Target: plasmid stabilization system protein

Target sequence: MRLVYSQEAVADLVRLRDFIADHDPTAAARVAADLIARIDSLCAFPEMGRGVAQALQPDSIRDFIFGKYVVRYTVQGTALVILRIWHHFESSRDSA

Starting binder: SRFERVRRAARRAAERNPEYLLYWIAVSSVANSSPESQRRALATLERGLRRRRGMTLEEFLRRAQ

Predicted structure:
Amino acid sequence: MRLVYSQEAVADLVRLRDFIADHDPTAAARVAADLIARIDSLCAFPEMGRGVAQALQPDSIRDFIFGKYVVRYTVQGTALVILRIWHHFESSRDSA
Amino acid sequence: SRFERVRRAARRAAERNPEYLLYWIAVSSVANSSPESQRRALATLERGLRRRRGMTLEEFLRRAQ
């Protein structure tokens, strides 16, 4: 699948880097590496995330949660569109 | 250094294509960190280039000058 980032997702990534790098630079690099690997998996298996707004629309928004981070995305045609990326303080399948 | 060349290349790539933003974040975050941390960030970039782009690190450097 083709990978697309929304403007909001780009801004989220910049903030995420700044937030983590202020606390632990090697942790920031590790999180980026993990996100790269997870987004690669999402491109191969786009349905592996949890449907968060699935009841609202047929091509629903999904959340993929790993550790304390959430990747919110949707599939539009042949594109995986990353909508948001944020730090999820509470790790839970319910908190999306 | 090789790490610095890659970091600059990742920045330029990310400016043109947001798909590379995470790679730039990975390498830029460890610019002042240990050589081991830098090597791991390079490995992450190299692995992602191969998987997503079918591209070697040397090809990436050549294209992103």
């Amino acid at each position: 699948m083709r990978l697309v980032y929304s403007q909001e997702a780009v801004a989220d990534l910049v903030r995420l880097r700044d937030f983590i790098a202020d606390h632990d630079p090697t942790a920031a690099a590790r999180v980026a590496a993990d996100l790269i690997a997870r987004i690669d998996s999402l491109c191969a298996f786009p349905e592996m995330g949890r449907g968060v707004a699935q009841a609202l629309q047929p091509d629903s928004i999904r959340d993929f949660i790993f550790g304390k981070y959430v990747v919110r995305y949707t599939v539009q045609g042949t594109a995986l569109v990353i909508l948001r990326i944020w730090h999820h303080f509470e790790s839970s399948r319910d908190s999306a | 250094s090789r790490f610095e060349r890659v970091r600059r290349a990742a920045r330029r790539a990310a400016e043109r294509n947001p798909e590379y933003l995470l790679y730039w974040i990975a390498v830029s975050s460890v610019a002042n960190s240990s050589p081991e941390s830098q090597r791991r960030a390079l490995a992450t970039l190299e692995r992602g280039l191969r998987r997503r782009r079918g591209m070697t690190l040397e090809e990436f450097l050549r294209r992103a000058q």

All structures and binding outcomes described here were computed, not measured.

## Trial 1

L21I+I25F changed the binder's second helix, where Leu21 touched target Val10 and Leu13, and Ile25 touched target Leu13, Arg17 and Ala32. The pair tightened the predicted hold and became the incumbent. Ile21 added target Tyr5, while Phe25 extended to target Leu16, Ile20 and Leu35. The ring probably filled this largely nonpolar patch better, though either substitution could have contributed.

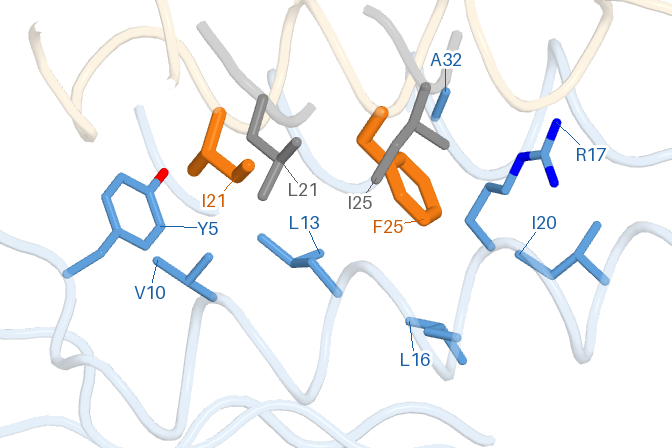
L21I+I25F near target Tyr5, Leu13 and Leu16, with old side chains in gray, new ones in orange and target residues in blue. Dashes in these pictures mark polar contacts in a single prediction; the text goes by what most predictions agree on, which may be fewer bonds.

## Trial 2

I21L+L22E+R51Q reverted Ile21, replaced the leucine lying against target Tyr5, Leu13, Leu35, Ile36 and Ile39, and removed an arginine that grazed target Asp40. The predicted effect on binding was strongly detrimental. No reliable placement emerged. Burying the charge of Glu22 among hydrophobic residues was the likeliest cost.

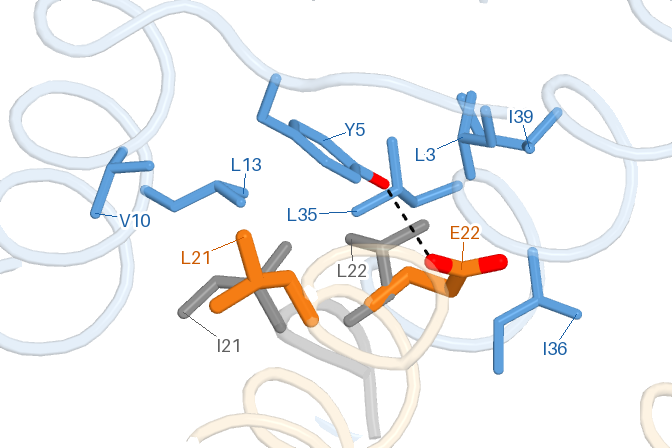
L22E and I21L near target Leu13, Leu35 and Ile36.

## Trial 3

I21Y+A26Y put tyrosines in place of Ile21, which met target Tyr5, Val10 and Leu13, and Ala26, which brushed target Ala32 and Ile36. Predicted affinity fell sharply. The complex was too uncertain for contacts to explain the loss or assign it to either ring.

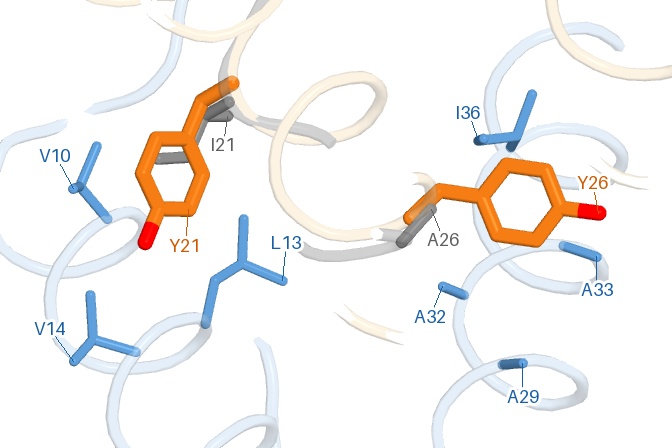
I21Y+A26Y near target Val10, Leu13, Ala32 and Ile36.

## Trial 4

I21Q+R51Y again altered the contact with target Tyr5, Val10 and Leu13, along with the light touch on target Asp40. Against the incumbent, modelled binding was far inferior. The binder found no dependable position, perhaps because a polar amide suited the hydrophobic surroundings of Ile21 poorly.

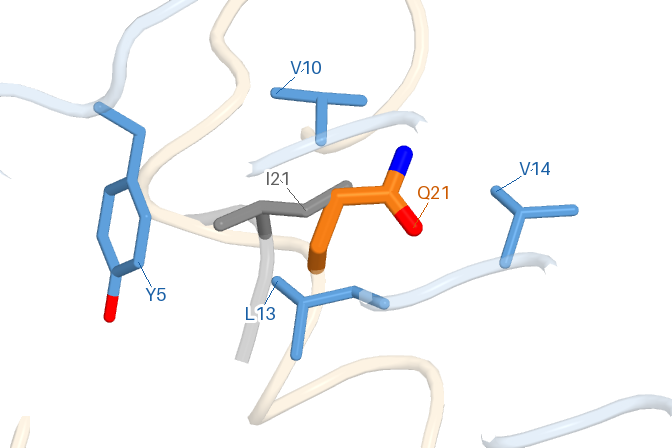
I21Q near target Tyr5, Val10 and Leu13.

## Trial 5

W24Y+F25I+S37V replaced Trp24, which touched target Val14, Phe25, which spanned the patch around target Leu13 and Leu16, and Ser37, which skimmed target Ala29. Binding dropped steeply in the model. The binder shifted: Tyr24 made no lasting contact, Ile25 kept only target Leu13 and Arg17, and Val37 met target Thr26. Losing the reach of the phenyl ring probably contributed.

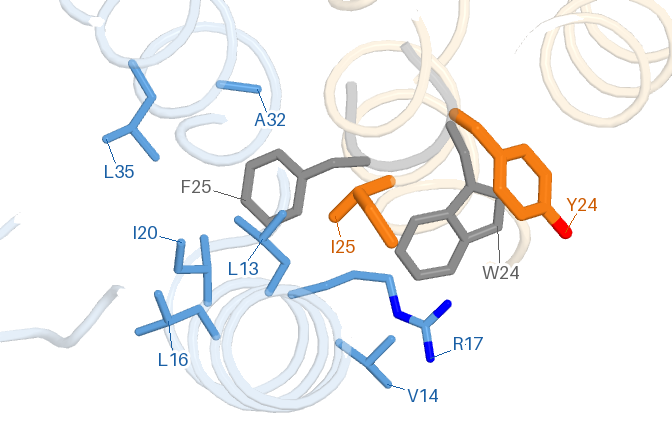
F25I and W24Y near target Leu13, Val14 and Arg17.

## Trial 6

E19K+I21L reversed the charge beside target Leu3 and reshaped the side chain facing target Tyr5, Val10 and Leu13. The predicted hold was looser. Lys19 only grazed target Leu3, Leu21 lost target Val10, and binder Ser28 lost its backbone hydrogen bond to target Arg17. These small losses suggested a less snug fit along the helix.

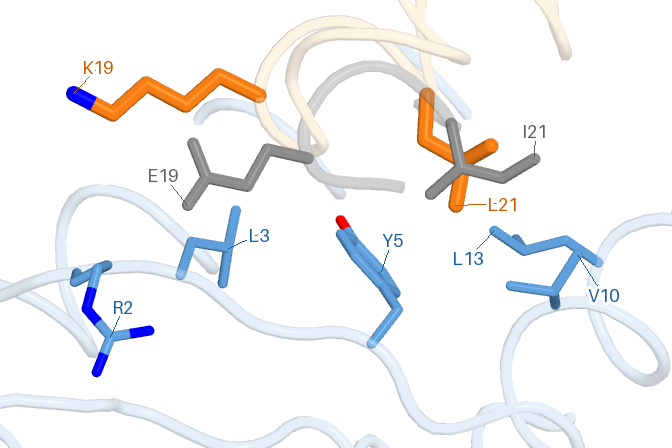
I21L and E19K near target Leu3, Tyr5 and Val10.

## Trial 7

I21E+F25L+A31P changed Ile21 and Phe25, which flanked target Leu13, and Ala31, which had no consistent contact. The computed effect was very unfavorable. No credible complex formed. A carboxylate on a nonpolar surface, a lost ring and a helix-disrupting proline were all plausible causes.

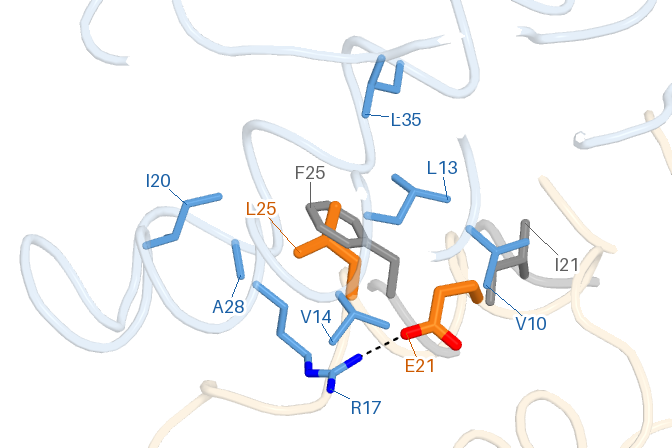
F25L and I21E near target Val10, Leu13 and Arg17.

## Trial 8

E19V+F25V put valines in place of the glutamate against target Leu3 and the ring reaching target Leu16, Ile20 and Leu35. Expected affinity declined greatly. The binder could not be placed reliably. Valine was probably too short to cover the ring's patch, and its branching also suits helices poorly.

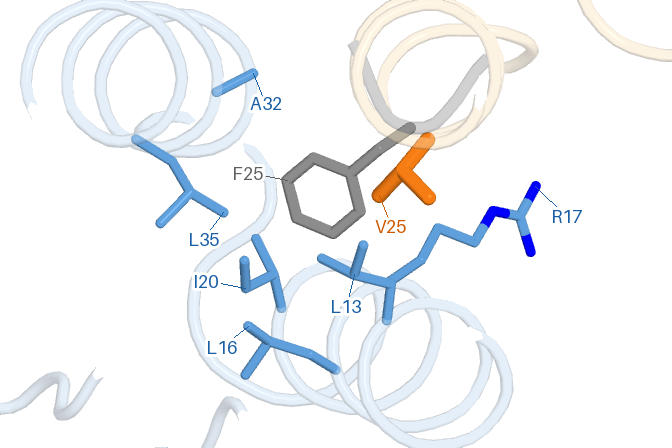
F25V laid onto the incumbent's pose, near target Leu13, Leu16 and Leu35.

## Trial 9

P18I+L22A replaced a proline lightly touching target Tyr5 and Val10 and the leucine seated between target Leu13, Leu35, Ile36 and Ile39. Predicted binding was much weaker than the incumbent's. Ile18 settled against target Tyr5 and Val10, but Ala22 merely brushed target Tyr5 and Ile36. Better packing at the edge apparently could not offset a gap in the center.

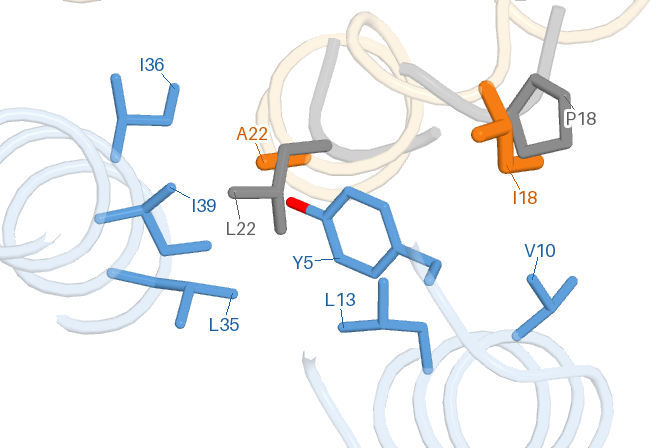
L22A and P18I near target Tyr5, Leu13 and Ile36.

## Trial 10

I21A+L22A+F25Y altered the cluster of side chains surrounding target Leu13. Modelled binding fell a long way. No trustworthy arrangement remained, most likely because the alanines stripped away much of the hydrophobic surface. The part played by Tyr25 could not be separated.

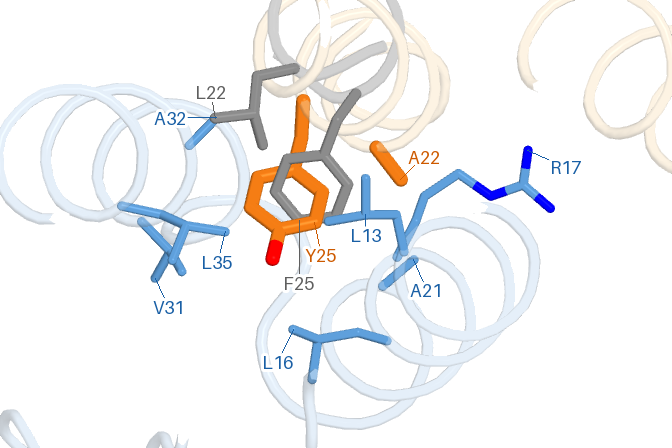
F25Y and L22A near target Leu13, Leu16 and Leu35.

## Trial 11

W24Y+S28E+R52Y replaced Trp24, beside target Val14, Ser28, backbone-bonded to target Arg17, and Arg52, which formed a salt bridge with target Asp40 and a hydrogen bond to the backbone of target Met1. The predicted hold became far looser. The placement was uncertain, so the cause was too, but Tyr52 could not have supplied the positive charge that paired with Asp40.

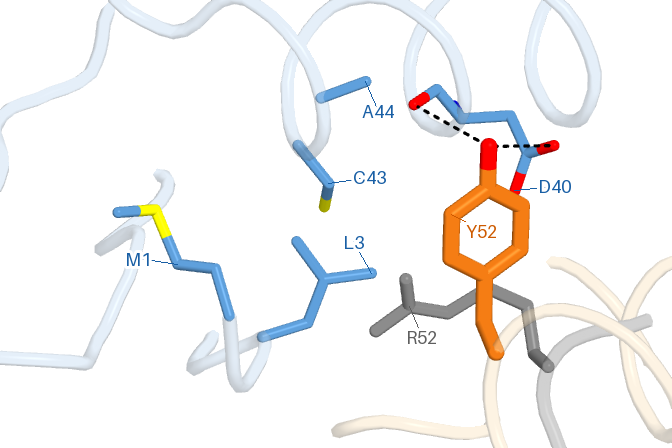
R52Y near target Met1, Asp40 and Cys43.

## Trial 12

E19N+A26Y+S33M changed Glu19, against target Leu3, Ala26, just reaching target Ala32 and Ile36, and the loop residue Ser33, grazing target Pro25. The predicted effect was strongly favorable, and the variant became the incumbent. Asn19 hydrogen-bonded to the backbone of target Leu3, Tyr26 lay across target Ala29, Ala32, Ala33 and Ile36, and Met33 met target Thr26. Binder Ser28 also gained a hydrogen bond to target Arg17.

The target's small alanines probably left room for a broad ring, while its strand offered backbone groups to an amide. A26Y had also appeared in trial 3, so its value seemed to depend on the accompanying substitutions.

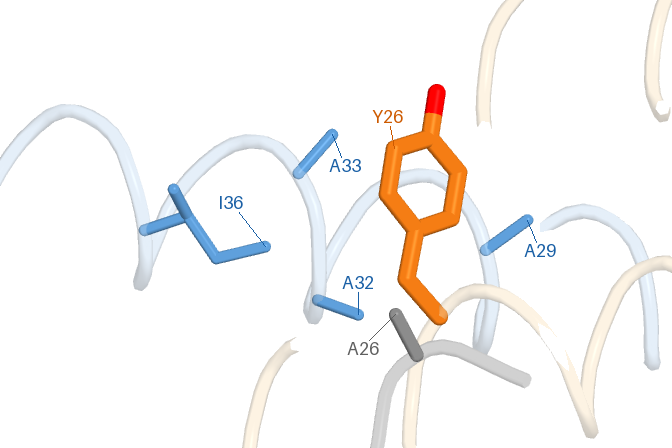
A26Y near target Ala29, Ala32, Ala33 and Ile36.

## Trial 13

P18D+I21Y+L45V replaced Pro18, against target Tyr5 and Val10, Ile21, by then touching target Tyr5 and Leu13, and Leu45, which had no stable contact. Predicted affinity rose, making this the incumbent. Asp18 kept target Val10, Tyr21 covered target Val10, Leu13 and Val14, and Val45 stayed clear. Binder Asn19 moved its hydrogen bond to the backbone of target Tyr5.

The ring's wider coverage may have helped. The tyrosine pair of trial 3 was now accommodated, which suggested that its surroundings, including Asn19 and Met33, mattered.

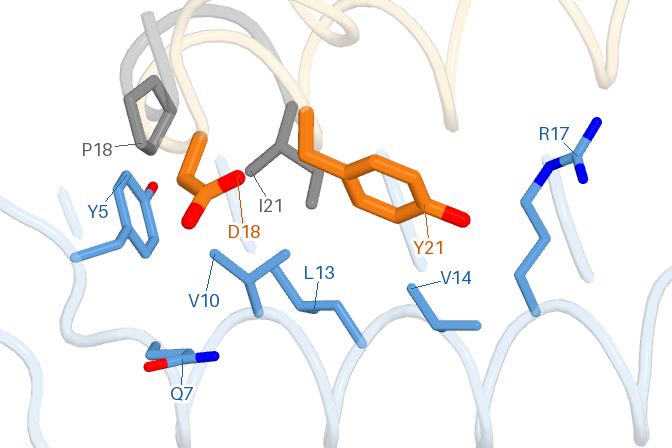
I21Y and P18D near target Val10, Leu13 and Val14.

## Trial 14

F25Y+T44V+R52H changed Phe25, which touched target Leu13, Leu16, Arg17, Ala28 and Ala32, Thr44, beside target Ile36, and Arg52, paired with target Asp40. Compared with the incumbent, computed binding was inferior. Tyr25 lost target Leu13 and Leu16, Val44 kept target Ile36, and His52 made a hydrogen bond to Asp40 in place of the salt bridge. Either a hydroxyl displacing the ring from the leucines or the weaker charge pairing could have been responsible.

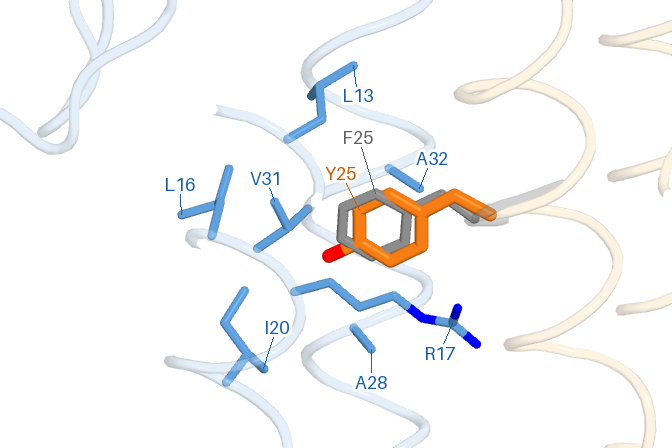
F25Y near target Leu13, Leu16 and Arg17.

## Trial 15

N19E+Y26V+M33S replaced the amide bonded to the backbone of target Tyr5, the ring over target Ala29, Ala32, Ala33 and Ile36, and the methionine against target Thr26. Binding dropped heavily in the model. No dependable complex appeared. All the positions changed in trial 12 had been reverted or trimmed, which supported their joint importance without singling one out.

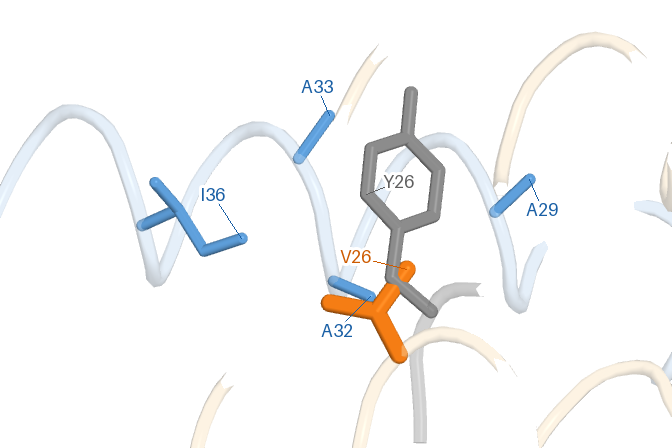
Y26V near target Ala29, Ala32, Ala33 and Ile36.

## Trial 16

Y21L+F25I restored the starting residues in place of the rings covering target Val10, Leu13, Val14, Leu16 and Arg17. The predicted hold was much looser. Leu21 lost target Val14, Ile25 retained only target Leu13 and Arg17, and the hydrogen bond from binder Asn19 slipped back to target Leu3. The aliphatic side chains seemed too small to cover the same surface.

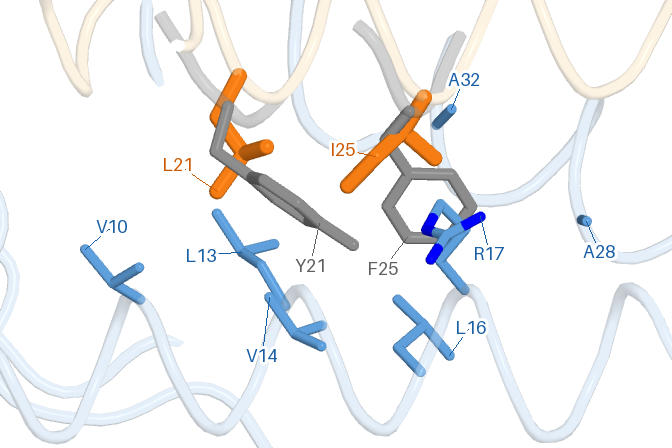
F25I and Y21L near target Leu13, Val14 and Leu16.

## Trial 17

Y21W+Y26H exchanged the tyrosines lying over target Val10, Leu13 and Val14 and over the target's alanine patch. The modelled effect was severely detrimental. The binder had no reliable position. Tryptophan may have been too bulky, or histidine too small and polar, so aromatic character alone did not appear sufficient.

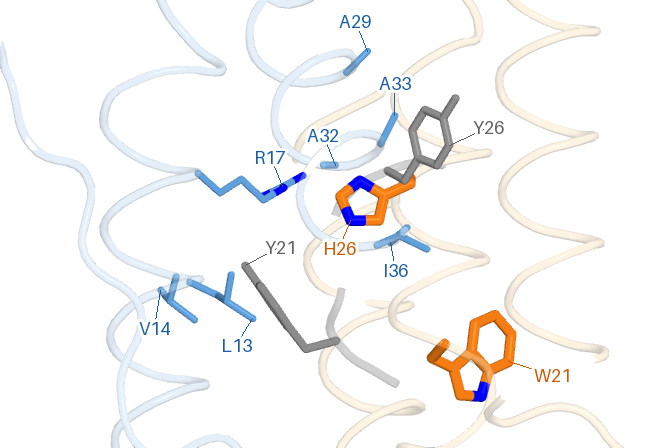
Y21W+Y26H laid onto the incumbent's pose, near target Leu13, Val14, Ala32 and Ile36.

## Trial 18

N19Q+Y21M+Y23S changed the backbone partner of target Tyr5, the ring over target Val10, Leu13 and Val14, and the tyrosine touching target Ile36. Predicted affinity fell markedly. No contacts could be trusted. The longer glutamine may have misplaced its amide, and the other substitutions both removed broad packing surfaces.

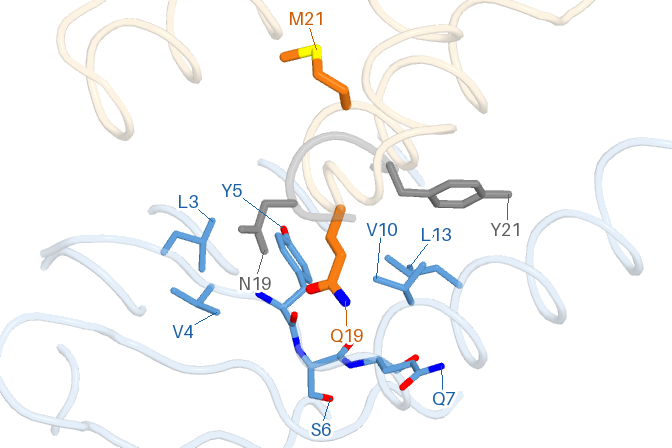
N19Q and Y21M laid onto the incumbent's pose, near target Tyr5, Val10 and Leu13.

## Trial 19

N19H+F25Y+M33F altered the contacts with target Tyr5, the patch around target Leu13 and Leu16, and target Thr26. Expected binding was far inferior to the incumbent's. The complex was too uncertain to show why, although Tyr25 had accompanied losses in trials 10 and 14 as well.

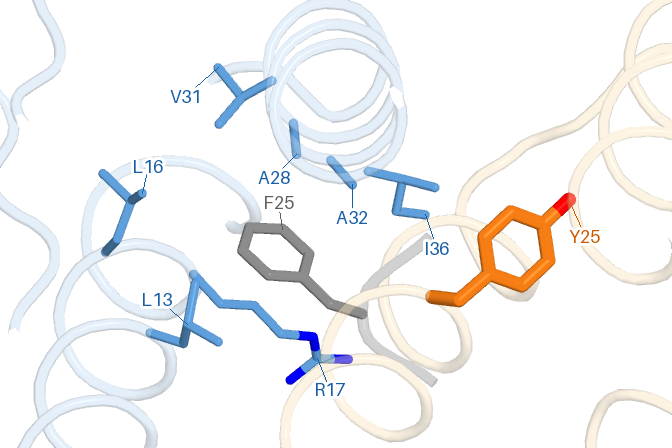
F25Y laid onto the incumbent's pose, near target Leu13, Leu16 and Ala32.

## The final design and its target

The best design came from trial 13 and carried P18D+E19N+L21Y+I25F+A26Y+S33M+L45V relative to the start. It was predicted to bind far better, with a confidently modelled interface.

Final binder: SRFERVRRAARRAAERNDNYYLYWFYVSSVANMSPESQRRALATVERGLRRRRGMTLEEFLRRAQ

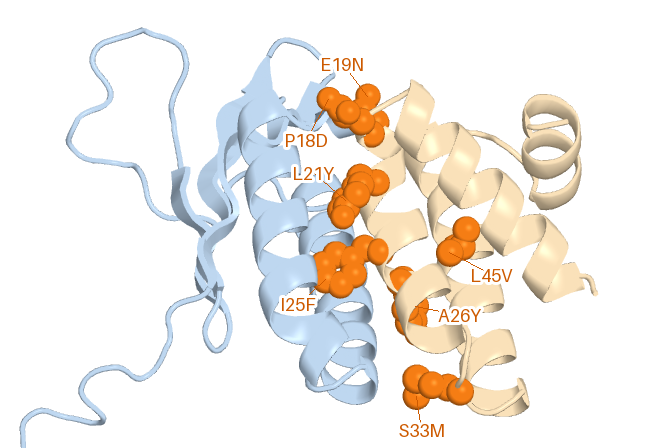
The final complex, with the target in pale blue, the binder in pale orange and side chains that differ from the start as orange spheres.

Because every trial combined substitutions, the preferences at individual positions remained inferences. The predictions favored a hydrophobic and aromatic face on the binder's second helix. Tyr21 covered target Val10, Leu13 and Val14, Leu22 sat between target Leu13, Ala32, Leu35 and Ile36, Phe25 reached target Leu13, Leu16 and Arg17, and Tyr26 lay over the target's alanines. The two tyrosines were favored only in designs that also carried Asn19 and Met33, the latter resting against target Thr26.

Around that core, the predictions favored well-placed polar groups: a short amide at binder position 19 for the backbone of the target's strand, and Ser28 for target Arg17. On the third helix, Arg51 and Arg52 paired with target Asp40, while Arg52 and Arg53 bonded to the backbone of target Met1 and Leu3, respectively.

The predictions disfavored designs with a charge at binder position 21 or 22, alanine at 22, anything tried in place of Phe25 or Tyr26, or the loss of Arg52. Above all, they favored keeping the nonpolar surface between target Leu13 and Ile36 fully covered.